# Designing a nanobody against a Corynebacterium helix-turn-helix protein

Our target is a Corynebacterium DNA-binding protein with a helix-turn-helix domain, or possibly one domain of it: MSTEDKRRSPEPAWLLNITTDSRHAIAQRLGISHTKLNRQINGTTPLTADLVLNIAHAYKADPIRALLQAGKLTPSDMRPYSAANNALAALTNKTLLQELLRREPVEGD

Our starting nanobody, numbered sequentially along the chain, is: QVQLVETGGGLVQPGGSLRLSCTASGFTFSFATMTWYRQAPGKQRELVAVIISSYGVTNYTDSVRGRFTISRDNTKNMVYLQMNSLKPEDTAVYYCNVRGSDSWGQGTQVTVSS

The predicted pose of the binder on its target:
Amino acid sequence: MSTEDKRRSPEPAWLLNITTDSRHAIAQRLGISHTKLNRQINGTTPLTADLVLNIAHAYKADPIRALLQAGKLTPSDMRPYSAANNALAALTNKTLLQELLRREPVEGD
Amino acid sequence: QVQLVETGGGLVQPGGSLRLSCTASGFTFSFATMTWYRQAPGKQRELVAVIISSYGVTNYTDSVRGRFTISRDNTKNMVYLQMNSLKPEDTAVYYCNVRGSDSWGQGTQVTVSS
Repeated sequence: MSTEDKRRSPEPAWLLNITTDSRHAIAQRLGISHTKLNRQINGTTPLTADLVLNIAHAYKADPIRALLQAGKLTPSDMRPYSAANNALAALTNKTLLQELLRREPVEGD
Repeated sequence: QVQLVETGGGLVQPGGSLRLSCTASGFTFSFATMTWYRQAPGKQRELVAVIISSYGVTNYTDSVRGRFTISRDNTKNMVYLQMNSLKPEDTAVYYCNVRGSDSWGQGTQVTVSS
């Protein structure tokens, strides 16, 4: 098997819904290690909510939809945070994202 | 190639305050999760604070929660750490970084001593 073939793990659907850029291009854009990005995408280390958010942000995709598609957020997680207008929706998104970050501890690489 | 320059460290008395700054380049800053780490002599580097790219969402290690505040200015490619109520235990070299990066700056020394 060639070294080229090691990079051909299928991209997950949540990522394909956001971008067709290579993992190398994504890593360079975000300033993260290509190796660490590959590990998260391939599932050898846990996929983090902040990685999903940062990719969605970089490619102007809806961050909440990205988290749902990536399995970092469930519909039941959303229920306490529903909102009635745009200003309240932005505050609700911040509170929800704060909770998701709390679930993933500060330590760890 | 990620480059990071930390400034603002110094000698301060217990109970005092310092504001650290970090200038970042070599990546699209506004899309990155920015972090502060610290390393005391003879100890492993520990993550202190994190700020993600969206909505200014932050988290902290328990020992600094309520005393330290991480913030960012995407127009200047800068990340900050406001450190209040400093304790001798906070003495360390402080490093900023992009979460998931293997590159490190020189850091900035913070010394809390009477």

Every structure and every verdict on binding here is a computer prediction, not a measurement.

## I52R

We begin with I52R, and the predicted loss is large. In the starting design, Ile52 of CDR2 rests against the target's Leu101, while the arginine variant has no reliable pose at all. A long, charged side chain is probably a poor partner for that leucine. The starting design remains the current lead.

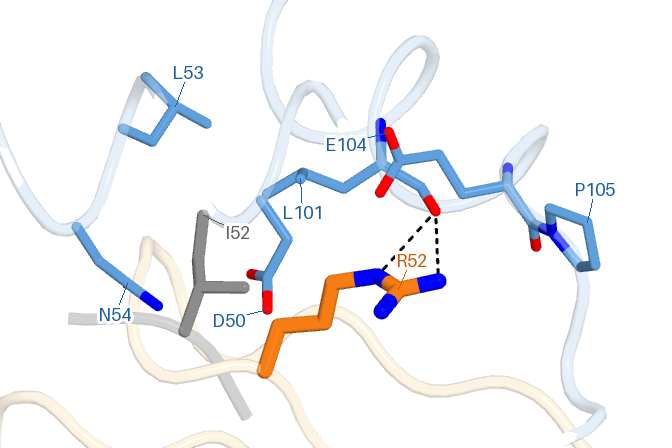
I52R near the target's Asp50, Leu53 and Leu101, with the old side chain gray, the new one orange and target residues blue. Dashes in these pictures mark polar contacts in a single prediction; only those that persist from model to model count as bonds in the text.

## T58N/V98L

This pair is much less likely to bind, by the model. Thr58 in CDR2 only grazes the target's Gln98 and Leu101, and Val98 in CDR3 sits against its Gly31. With both replaced, the model cannot place the nanobody with confidence, and the old contacts don't tell us why. We set the pair aside.

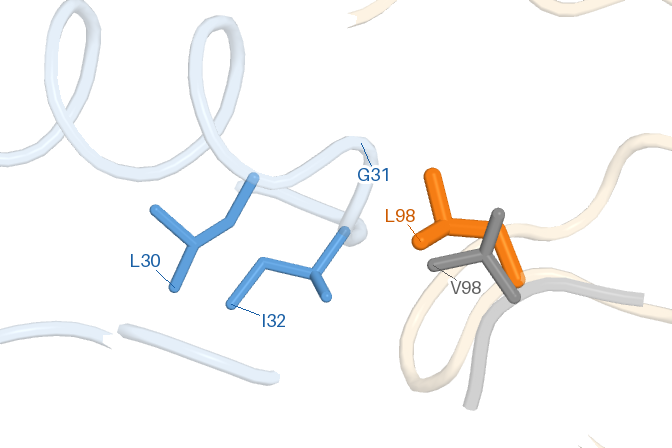
V98L by the target's Leu30, Gly31 and Ile32, with the variant laid onto the earlier pose.

## A32W

A32W is predicted to bind far worse. Ala32 in CDR1 lies just within reach of the target's Leu30 and Asn54, and with tryptophan there the pose becomes uncertain. A light contact need not mean spare room, and the bulky indole may simply not fit.

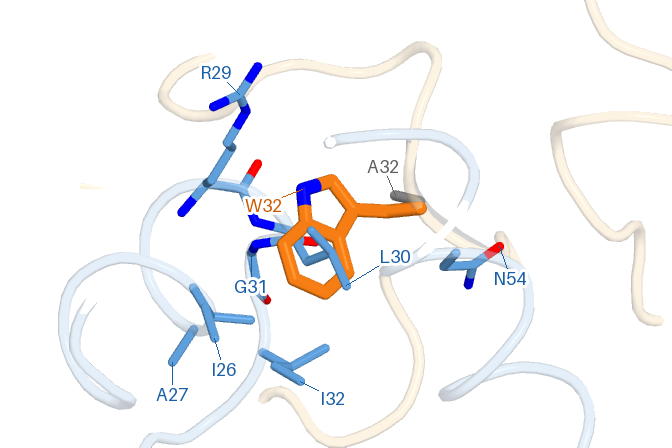
A32W, overlaid on the earlier pose, near the target's Leu30, Ile32 and Asn54.

## S53D/D102Y

Together, these replacements are computed to be strongly unfavorable. Ser53 in CDR2 hydrogen-bonds to the target's Asn54 and His57, and Asp102 in CDR3 forms a salt bridge with its Lys36. The variant adds a charge at the first site, removes one at the second, and has no dependable pose. Either change could be responsible.

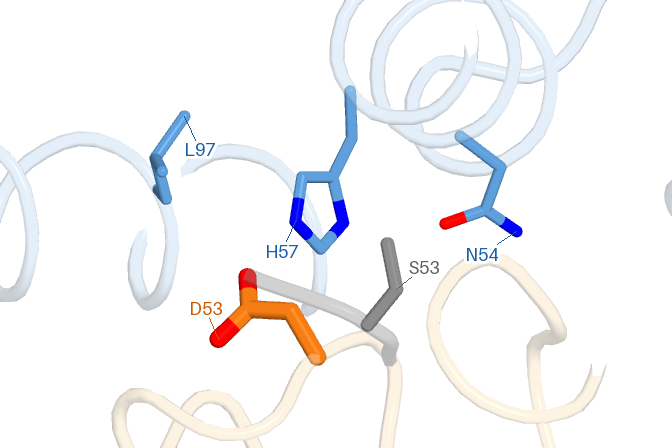
S53D beside the target's Asn54, His57 and Leu97, superimposed on the earlier pose.

## T33G/T58G

With two glycines we see another large predicted loss. Thr33 in CDR1 hydrogen-bonds to the target's Asp50 and Asn54, whereas Thr58 hardly reaches the target. Glycine has no hydroxyl to offer and loosens the backbone, which might explain why no clear pose emerges. Thr33 is the natural suspect, but we haven't changed it alone.

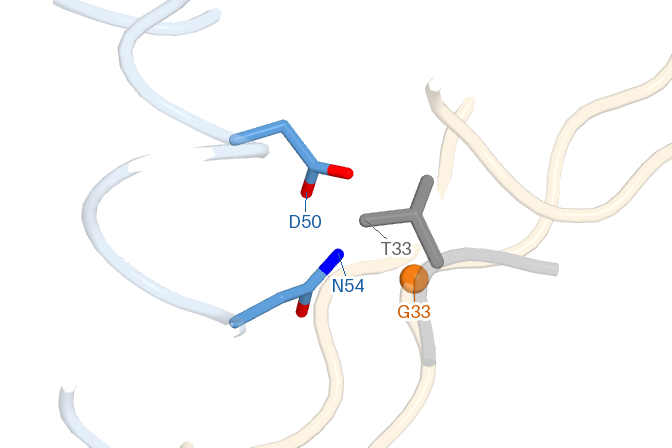
T33G with the target's Asp50 and Asn54.

## T28V/S101F

This variant is predicted to bind much more weakly. Thr28 in CDR1 leans on the target's Arg29 and shares a backbone hydrogen bond with it. Ser101 in CDR3 skims the target's Gly31, Ile32, Ser33 and Lys36. Afterward the placement is unreliable. Valine keeps threonine's shape, so crowding by phenylalanine is plausible, though unproven.

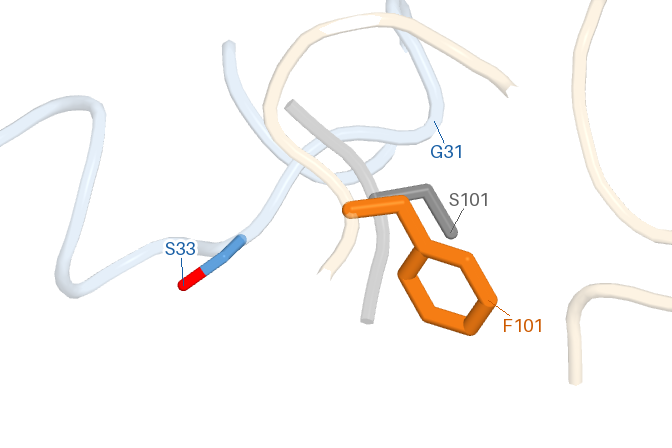
S101F next to the target's Gly31 and Ser33.

## G100I

By the model, G100I makes binding far less likely. Gly100 in CDR3 forms a backbone-to-backbone hydrogen bond with the target's Ser33, and the isoleucine variant finds no convincing pose. Isoleucine branches right beside the backbone, so it may make that close approach awkward.

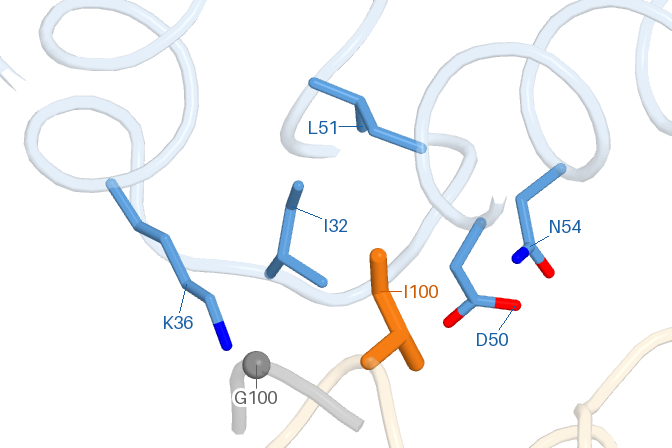
G100I among the target's Ile32, Lys36, Asp50 and Leu51.

## D102F

D102F on its own is computed to be very unfavorable. Phenylalanine cannot replace the salt bridge from Asp102 to the target's Lys36, and the model no longer settles on a complex. This time the replacement is isolated, so we have better grounds to infer that the acid matters.

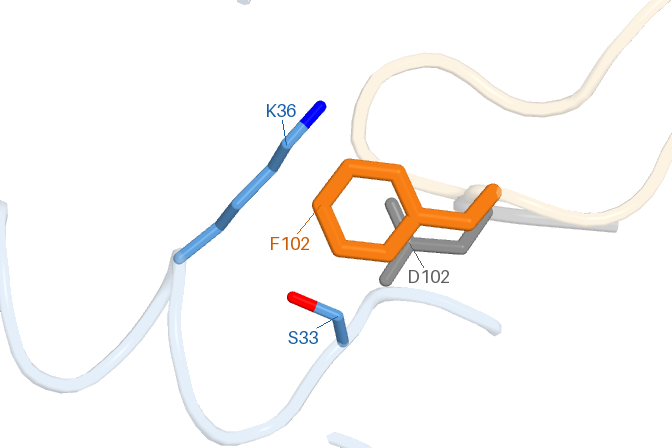
D102F facing the target's Ser33 and Lys36.

## G100K

Lysine at position 100 is predicted to bind far worse than glycine. The pose that held the backbone bond to the target's Ser33 is no longer supported, perhaps because a positive charge is unwelcome near the target's Lys36. Our current lead is still the starting design.

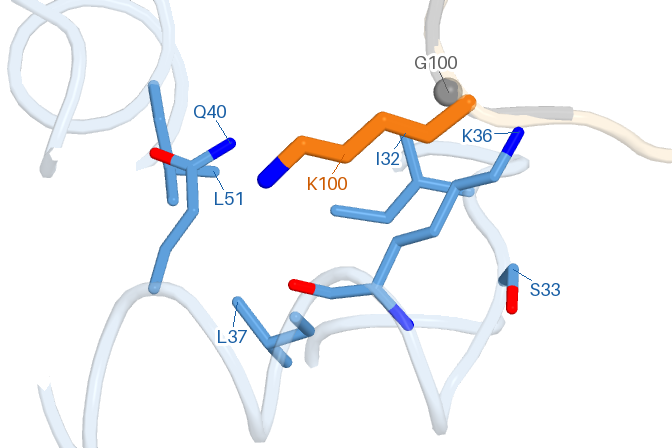
G100K, placed on the earlier pose, near the target's Ser33, Lys36 and Gln40.

## S54L/G100Y

S54L/G100Y is predicted to bind better, and it becomes the current lead. Tyr100 keeps the backbone bond to the target's Ser33, lies against Ile32, Lys36, Asp50, Leu51 and Asp109, and hydrogen-bonds to Thr48 and Asp50. So there is room here after all, and a flat ring with a polar tip seems to suit this partly greasy, partly polar site.

In CDR2, Ser54 makes only glancing contacts, whereas Leu54 packs against the target's His57 and Pro63. Elsewhere, the nanobody's Tyr37 gains a hydrogen bond to the target's Asp109, and its Asn59 gains one to the backbone of Glu104, while CDR1 loses contacts with Arg29 and Leu30. Tyrosine's contacts are richer, but the two replacements share the credit.

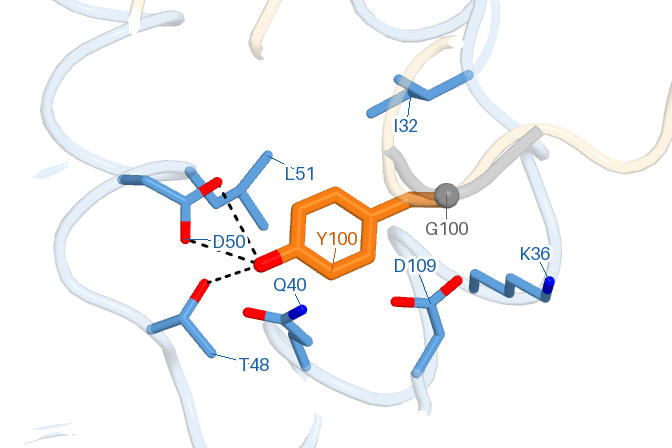
G100Y surrounded by the target's Ile32, Lys36, Thr48, Asp50, Leu51 and Asp109.

## Y100P/D102E

Against the new lead, this pair brings a steep predicted loss, and no trustworthy pose remains. Proline removes the aromatic ring and the backbone NH, potentially disrupting the bond to the target's Ser33. Glutamate keeps the charge of Asp102, which now engages both Ser33 and Lys36, but reaches farther. Proline looks more disruptive, though we cannot separate them.

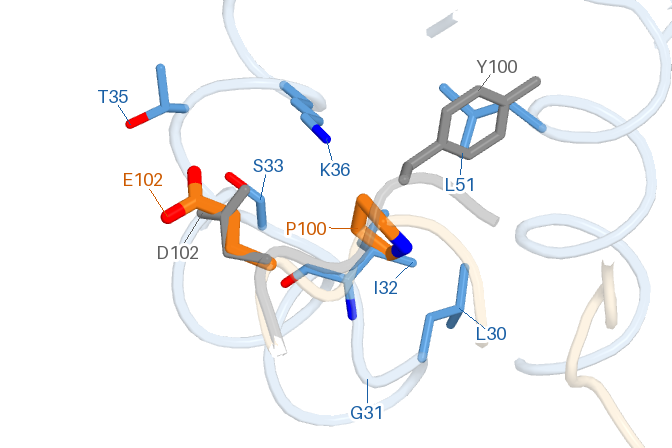
Y100P/D102E, aligned to the earlier pose, near the target's Ile32, Ser33 and Lys36.

## F31D/Y100H

F31D/Y100H is predicted to bind more weakly, so we keep the current lead. In CDR1, Phe31 rests on the target's His57 and Ala58. Asp31 keeps Ala58 and gains a salt bridge to Arg29, but gives up His57.

His100 preserves the hydrogen bonds to the target's Ser33, Thr48 and Asp50 and adds one to Gln40, yet of tyrosine's packing partners it retains only Ile32. The nanobody's Thr33 also lets go of Asp50. The new polar contacts apparently don't repay what is lost.

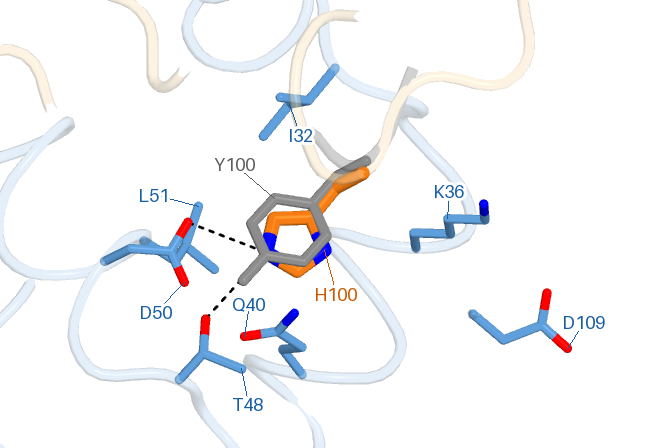
Y100H with the target's Ile32, Gln40, Thr48 and Asp50.

## T58N

T58N alone is more likely to bind, by the model, and we carry it forward. Thr58 merely brushes the target's Leu101, while Asn58 makes a backbone hydrogen bond to Gln98. The nanobody's Val50 picks up the target's Val106 and its Ser30 bonds to His57, although Ile52 loses its packing and Ser53 its hydrogen bonds.

Because the new bond at position 58 involves backbone, the benefit may come from a small repositioning of CDR2. Remember that this same replacement fared badly alongside V98L in the starting design.

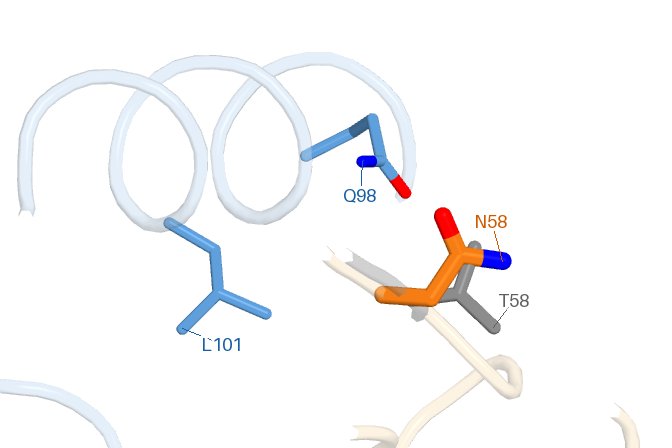
T58N beside the target's Gln98 and Leu101.

## N59F

For N59F, the outcome is a predicted loss. Asn59 in CDR2 hydrogen-bonds to the target's backbone at Leu101 and Glu104 and packs against Leu101 and Val106. Phe59 keeps only the Val106 contact. Exposed backbone at the end of a helix likely wants a polar partner, and fresh packing by the nanobody's Val2 and Phe27 doesn't appear to compensate. Asn59 stays.

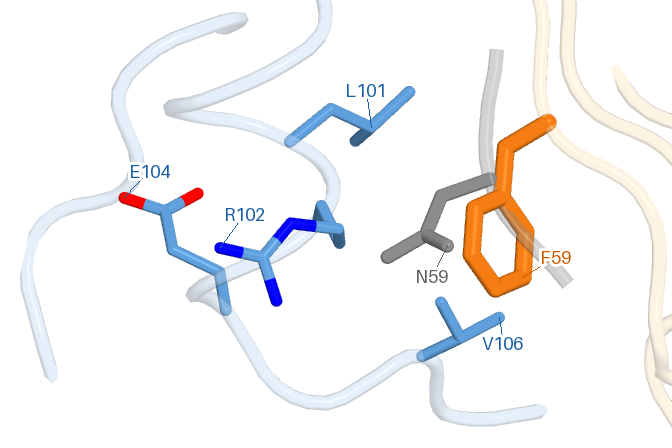
N59F near the target's Leu101, Glu104 and Val106.

## S53T/Y100E

This combination is much less likely to bind, by the model, which cannot dock it reliably. Ser53 by now scarcely meets the target's His57, so threonine has little contact to disturb. Glutamate, however, removes the Tyr100 ring and puts an acid near the target's Asp50. Lost packing and repulsion are plausible causes, though neither replacement is tested alone.

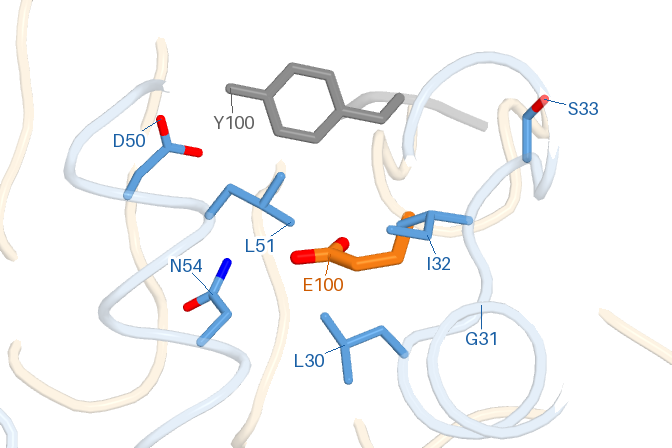
Y100E, laid over the earlier pose, near the target's Ile32, Asp50 and Leu51.

## S53V/V98L

S53V/V98L is predicted to bind more tightly and becomes the current lead. Val98 only skims the target's Leu30, Gly31 and Ile32, whereas the longer Leu98 settles against Gly31 and Ile32. Val53 has no steady target contact, but the nanobody's neighboring Val50 and Ile52 now pack on the target's Leu101, and its Tyr55 on Leu53. Leu54 loses the target's Pro63.

Better nonpolar packing could explain the gain, though we cannot assign it to either replacement. Notice that Asn58 and Leu98, so poor together in the starting design, now coexist. Their effect seems to depend on the surrounding sequence.

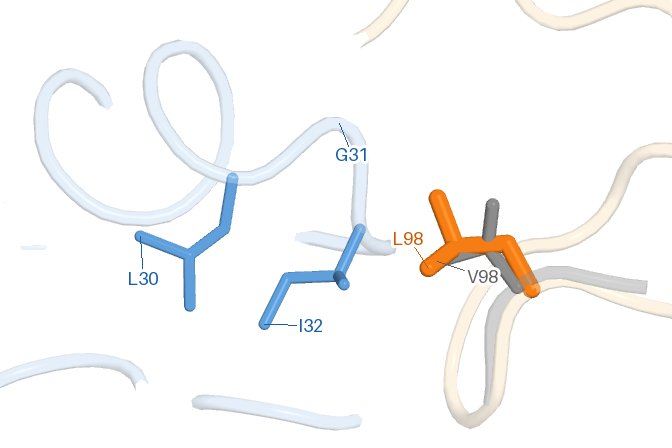
V98L against the target's Leu30, Gly31 and Ile32.

## The overall best design

Our best design carries S53V/S54L/T58N/V98L/G100Y. It is predicted to bind far better than the start, with a confidently modelled interface.

Here is its sequence: QVQLVETGGGLVQPGGSLRLSCTASGFTFSFATMTWYRQAPGKQRELVAVIIVLYGVNNYTDSVRGRFTISRDNTKNMVYLQMNSLKPEDTAVYYCNLRYSDSWGQGTQVTVSS

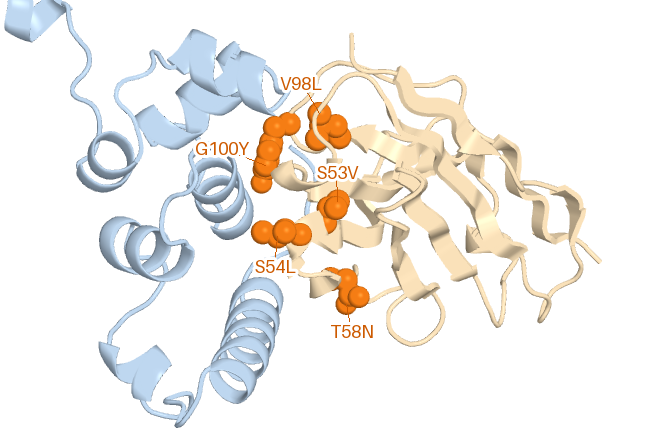
The final complex, with the target pale blue, the nanobody pale orange and side chains that differ from the start as orange spheres.

## What this target wants

In CDR3, the predictions favor tyrosine at position 100, with its ring against the target's Ile32 and Leu51, hydrogen bonds to Thr48 and Asp50, and its backbone paired with Ser33. They favor aspartate at 102, facing the target's Lys36. In the best model, the nanobody's Leu98 adds nonpolar packing, and its Arg99 forms salt bridges with the target's Asp50 and Asp109.

Around CDR2, they favor nonpolar surface from Val50, Ile52, Tyr55 and Val57 against the target's Leu53, Leu97 and Leu101, with asparagines at 58 and 59 supplying hydrogen bonds. The nanobody's Leu54 and Phe31 cover the target's His57, and its Thr33 bonds to Asp50 and Asn54, though none of those three is tested alone.

The predictions argue against arginine at 52, tryptophan at 32, phenylalanine at 59 or 102, and isoleucine or lysine at 100. Proline, glutamate and histidine at 100 also look unfavorable, but only on evidence from pairs. Overall, they favor added packing that preserves the key polar contacts, and a second look at rejected replacements once the rest of the design has changed.